Side-chain substitutions in a minibinder against a clostridial DUF3870 protein

The binder covers a surface of the DUF3870 domain-containing protein from Clostridia where a proline- and lysine-rich loop lies beside a helical face of mixed charged and hydrophobic side chains. The binder has 75 residues and meets this surface with its second and third helices and the loop between them. All structures and binding outcomes described here come from computer prediction, with none measured by experiment.

Target sequence: MKRMDGRILVGGSAKPPKEVTVYQTMTVQLLIDTETNCIVETNFNLLSPLTQACLEELVNGYCLNDSLEPLFKEIKEKICLSTTGALIRAIKNAVERYKERALNLD

Starting binder sequence: SPLTFEEYMKIFKELYEQLIAAKSKEEAERVWAEFADIFDEASDKFINDTKKSREIEKTLDEFLDEFKKRLEKFQ

Structure prediction before any mutation:
């Protein structure tokens, strides 16, 4: 089974305006199973390995058939960083790109 | 937060006008810091409303473009 079988990769970005430099961009990549609409793999650029691992545990396996609200609530409760809002917005933007692609193909 | 989406958008407009009127680097930075706090608040509140969230994020792009111009002006 190849990584991309039945899956697509989407990306999303957001800026954390409270950081020292306003030019940093938080970027996420989501590998999504198009048959189940569940997130298979998650990667964030510019995160420590610990932060990446924690976010993977929260995000991997989440199914997009339902609202993202429970996922975002859990991230806010468990990931207490100045960049948390931007991380959530990056995920939202990636999921929106996935849903917009699906609408255009149907 | 008791603020409506329309009240947030009005605040963003007022802060944008303050940014354009800023007379020093320090004043522009103060306006940016206030914008950043209110942006995070609004973004969190409307994260699940696709249209409103996109409009809020658009204000960040516009504010950042102008902020860069003001900083270059004040070098």

Initially, binder residues W32, A36 and F39 gather around target P17, while D37 and D40 pair with target K18. Binder I47 rests against target F72, I88, R89 and K92, and the third helix adds polar contacts. Each trial modifies the parent, meaning the best design so far.

Trial 1 makes the substitution D44R, and predicted binding is greatly reduced. Binder D44, in the second helix, only grazes target K76, and the arginine variant cannot be placed reliably on the target. A positive charge beside that lysine is probably repelled, so even a marginal contact can restrict the choice of residue.

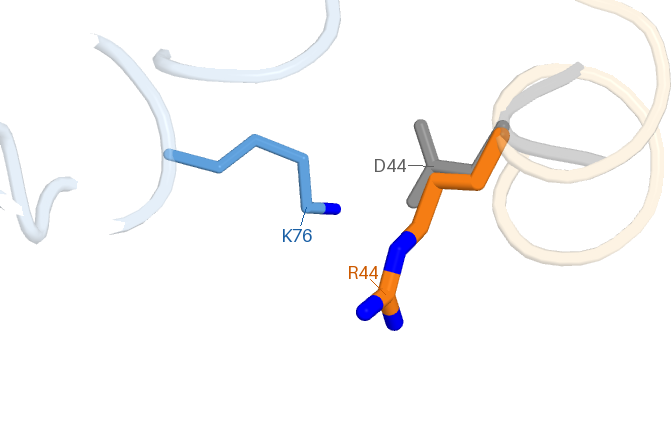
D44R beside target K76, with the variant laid onto the parent's pose, the old side chain in gray, the new one in orange and target residues in blue. In every panel, a dashed line is a polar contact in that particular model; only those that persist from model to model count as bonds in the text.

In trial 2, E57T gives what is expected to be a much weaker binder. From the third helix, E57 lies against target R89, forms a salt bridge with K92 and hydrogen-bonds to N93. The variant has no dependable binding pose, plausibly because threonine lacks both the reach and the charge for these partners.

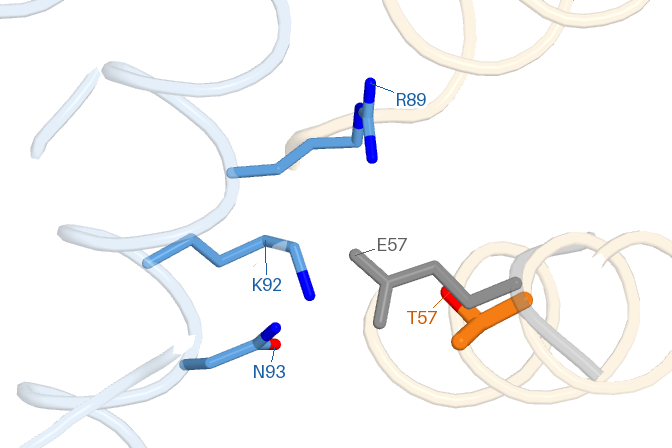
E57T laid onto the parent's pose, with target R89, K92 and N93.

Trial 3 tests N48M, and predicted binding is greatly improved. In the binder's loop, asparagine contacts only target E69, whereas methionine also reaches L68 and F72. Its flexible, nonpolar side chain appears to suit this hydrophobic patch. Elsewhere, the backbone of binder I47 gains a hydrogen bond to target K92 as S53 loses one, and E57 gains a salt bridge with target R89. The N48M variant becomes the parent.

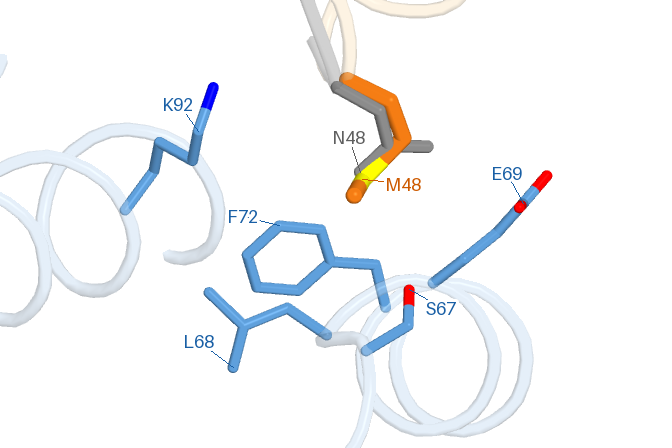
N48M with target S67, L68, E69, F72 and K92.

Trial 4 combines D40E and S43A in the second helix, and the result is expected to be a stronger binder. In the current parent, D40 makes only fleeting contact with target P17, K18 and R89. Glutamate, one carbon longer, settles against P17 and K18 and forms a salt bridge with R89. Alanine at 43 gives up serine's hydrogen bond to R89 but still rests against it. The arginine may be better served by a charged partner, although the two contributions cannot be separated. Both substitutions join M48 in the parent.

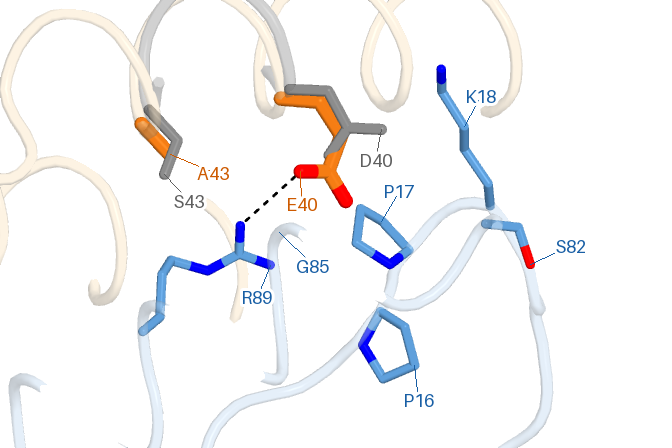
D40E and S43A with target P16, P17, K18, S82, G85 and R89.

With Y16K in trial 5, predicted binding is essentially unchanged. Neither side chain at this first-helix position holds a contact with the target, which probably explains the tolerance. Binder L64 picks up a contact with target V22 to no evident benefit, and the parent is retained.

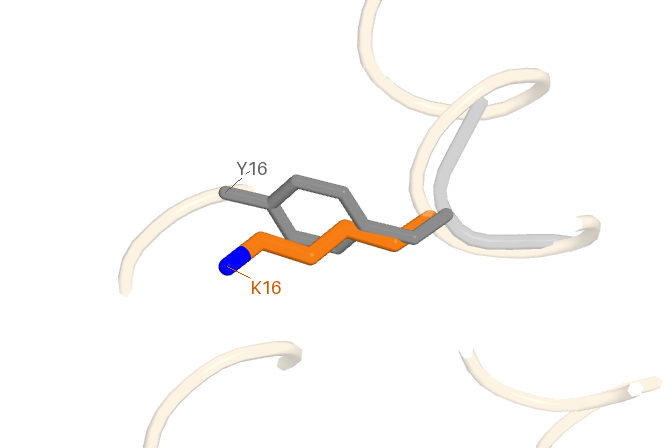
Y16K, with no target residue near enough to be drawn.

Trial 6 introduces E40K, which sharply reduces predicted binding. The parent's glutamate lies against target P17 and K18 and pairs with R89, while the lysine variant finds no convincing pose. Reversing the charge between two basic residues likely turns attraction into repulsion.

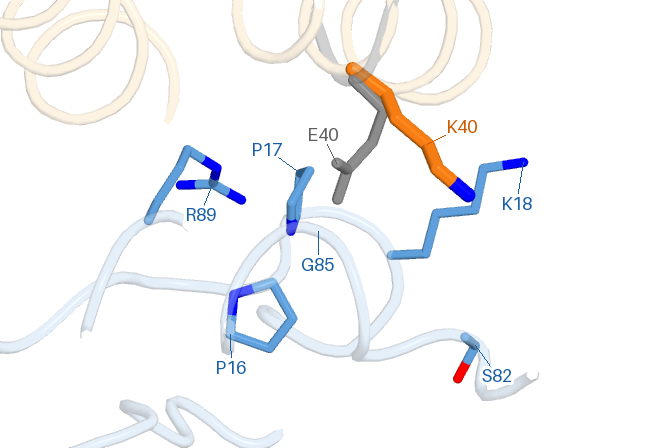
E40K with target P16, P17, K18, S82, G85 and R89.

K68R, in trial 7, leaves predicted binding about the same. The third-helix lysine brushes target V22, and arginine leans on Y23 instead, while binder E40 loses its contact with target K18. This charge-conserving exchange seems to matter little at the edge of the interface, and it is not carried forward.

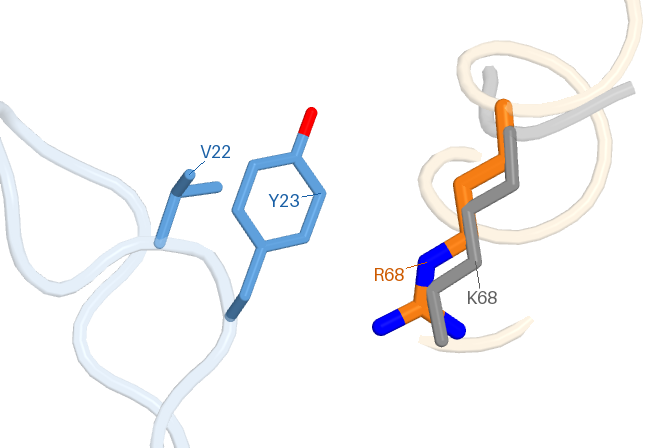
K68R with target V22 and Y23.

Trial 8 makes E41K, and predicted binding is again effectively unchanged. Although it directly follows E40 in the second helix, position 41 has no lasting target contact with either side chain. A helix turns about 100 degrees per residue, so the same charge reversal can have very different effects at adjacent positions. The parent keeps E41.

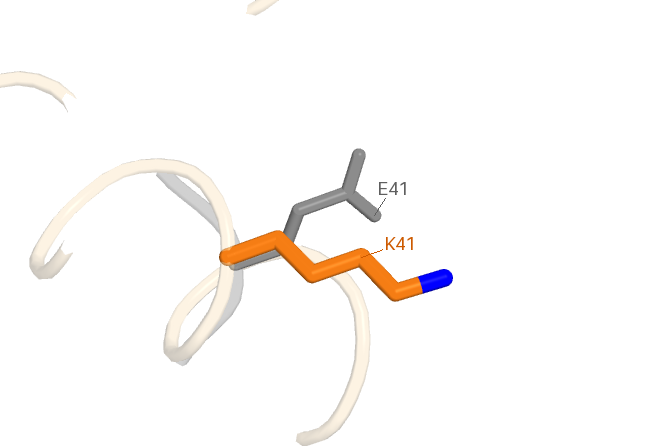
E41K, with no target residue within drawing range.

The variant in trial 9 carries I47L and R54M and is expected to be a weaker binder. In the loop, leucine preserves isoleucine's contacts with target F72, I88, R89 and K92, including the backbone hydrogen bond to K92. In the third helix, methionine loses the salt bridge from R54 to target E100 and finds no replacement. Either the altered branching at 47 or the change at 54 could be responsible.

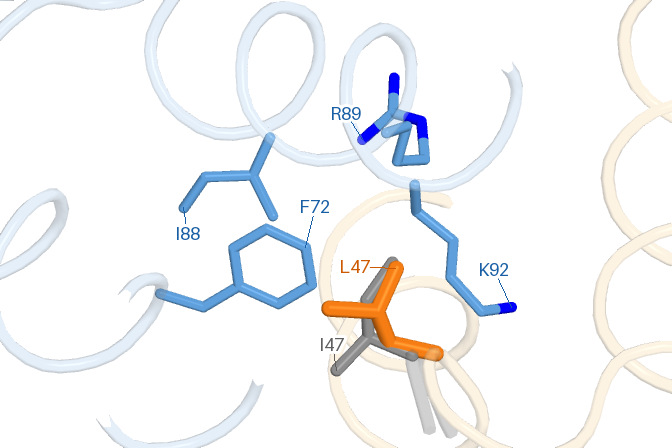
I47L with target F72, I88, R89 and K92.

Trial 10 tests R54T alone, and predicted binding is about level with the parent, which stays in place. Threonine also gives up the salt bridge to target E100 and makes no regular contact, so that ion pair appears dispensable. This shifts suspicion in trial 9 toward I47L, although methionine at 54 may have a cost that threonine does not.

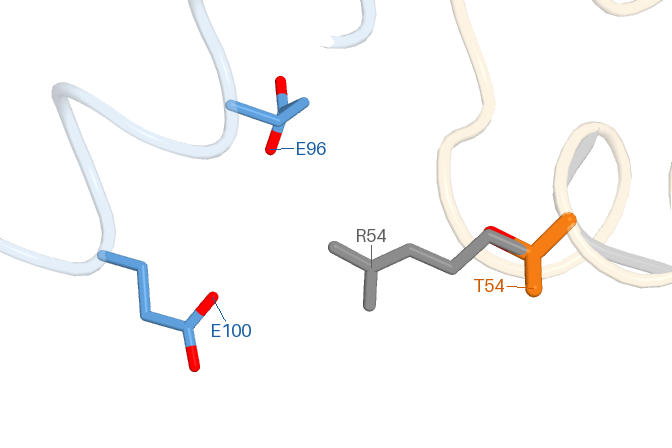
R54T with target E96 and E100.

Trial 11 pairs E40Q with D61Y, and predicted binding is greatly reduced. Glutamine stays against target P17 and K18 but cannot form the salt bridge with R89. In the third helix, tyrosine lies along target K15, replacing the salt bridge made by D61. Removing acidic partners from this basic region is a likely cause, but the loss cannot be assigned to either substitution alone.

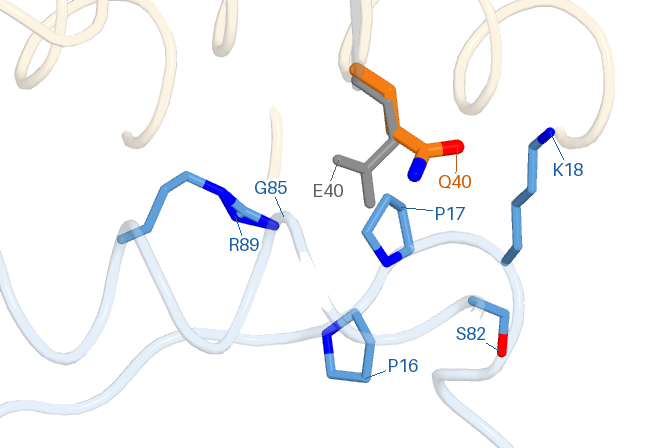
E40Q with target P16, P17, K18, S82, G85 and R89.

In trial 12, A43V yields a design expected to be a far weaker binder. Valine contacts target R89 as alanine does, but its surroundings shift. Binder E40 pairs with target K18 instead of R89, and I47 loses contact with target I88. The added branches probably crowd the arginine and disturb the fit on either side.

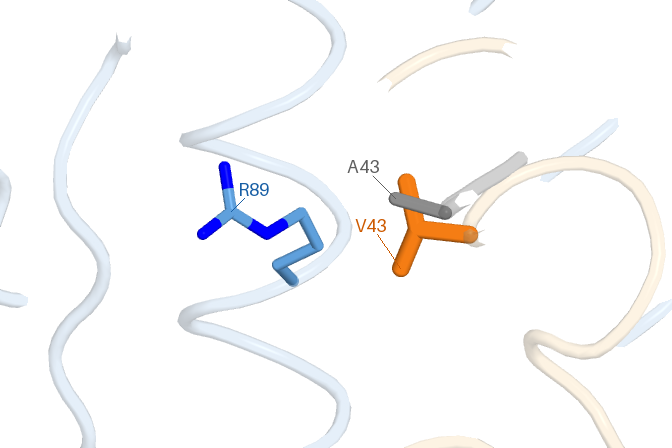
A43V beside target R89.

Trial 13 combines E40Q with R54N, and predicted binding is strongly reduced. Glutamine keeps its contact with target P17 but loses K18 and the R89 salt bridge. Asparagine at 54 trades the E100 salt bridge for a hydrogen bond to target K92. Binder S53 now also touches K92, while the I47 backbone loses its bond to that lysine. Since R54T is tolerated and both E40Q variants fare poorly, the missing charge at 40 is the likelier cause, though the rearrangement around K92 may contribute.

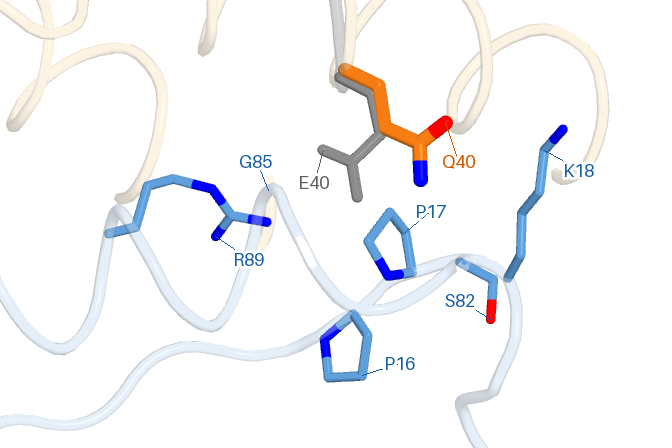
E40Q with surrounding target residues P16, P17, K18, S82, G85 and R89.

D44S is the substitution in trial 14, and predicted binding is reduced. In the current parent, D44 forms a salt bridge with target K76, where serine offers only a hydrogen bond. Together with the larger loss for D44R in the starting design, this suggests that the site prefers a negative charge to a neutral group, and a positive charge least of all.

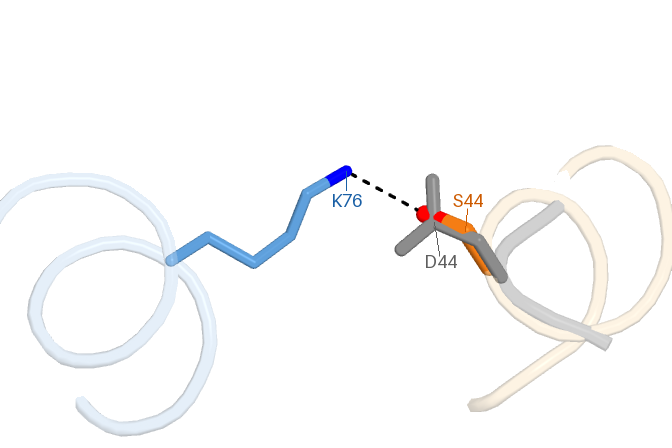
D44S beside target K76.

Trial 15 introduces A36Y, and the variant is expected to be a much weaker binder. The second-helix alanine fits against target P17 and K18. Tyrosine contacts P16 and P17 and hydrogen-bonds to R89 and the K15 backbone, but its neighbors pay for this. Binder W32 shifts to target K18, losing its contact and hydrogen bond with P17, and D37 loses its salt bridge with K18. The large ring apparently disrupts the fit to the target loop by more than its own contacts can repay.

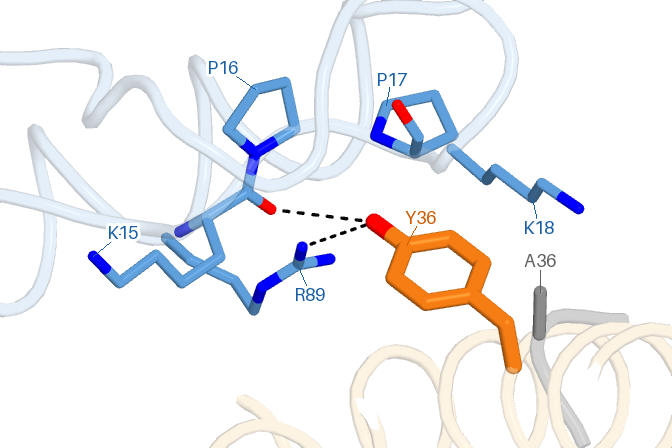
A36Y with target K15, P16, P17, K18 and R89.

With F39A in trial 16, predicted binding is heavily reduced. The second-helix phenylalanine spans target P17 and R89, whereas alanine scarcely reaches P17. Binder L60 comes into contact with that proline, but W32 loses its hold on it, and the salt bridge from D44 to target K76 disappears. The ring seems to fill a space that supports the interface well beyond its own contacts.

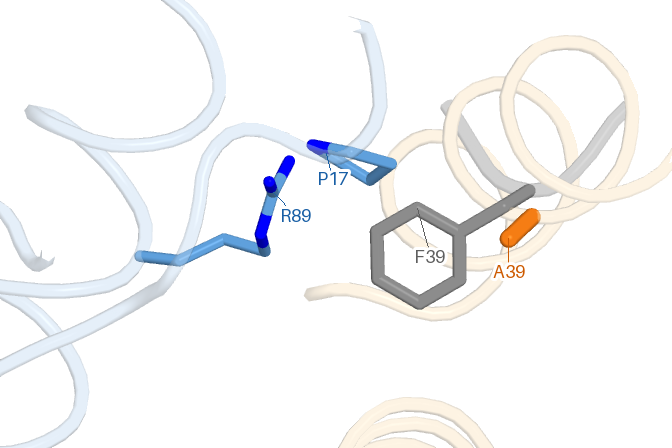
F39A with target P17 and R89.

The best design overall is the parent established in trial 4, carrying D40E, S43A and N48M. Its interface is modelled with confidence, and it is expected to be a much stronger binder than the starting design.

Final binder sequence: SPLTFEEYMKIFKELYEQLIAAKSKEEAERVWAEFADIFEEAADKFIMDTKKSREIEKTLDEFLDEFKKRLEKFQ

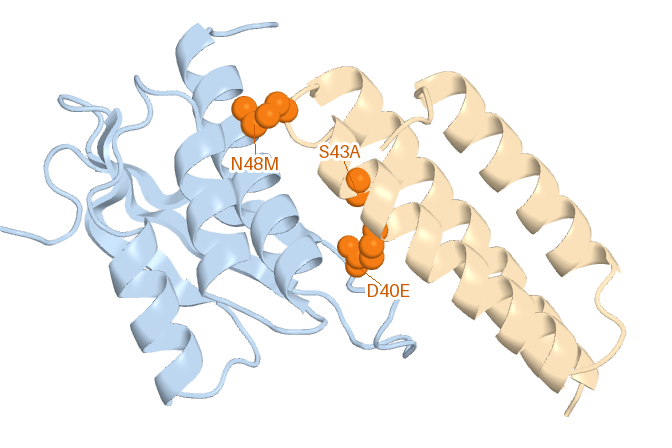
The final complex, with the target in pale blue, the binder in pale orange and the side chains that differ from the start as orange spheres.

On this target, the predictions favor a close nonpolar fit in two places. Around target P17, the binder is best served by an aromatic ring at 39 and a small residue at 36, leaving W32 free to hydrogen-bond to the proline's backbone. Against target L68, F72 and I88, methionine at 48 gives the clearest single gain, and isoleucine remains the safer choice at 47.

The predictions also favor acidic partners for the target's basic residues: long glutamates at binder positions 40 and 57 for R89, and aspartate at 44 for K76. Binder D37 and D61 pair with target K18 and K15, though neither is tested alone. Positions 16, 41, 54 and 68 each tolerate a substitution without predicted gain. The changes to avoid are positive charge at 40 or 44, loss of the acid at 40, 44 or 57, added bulk at 36 or 43, and removal of the ring at 39.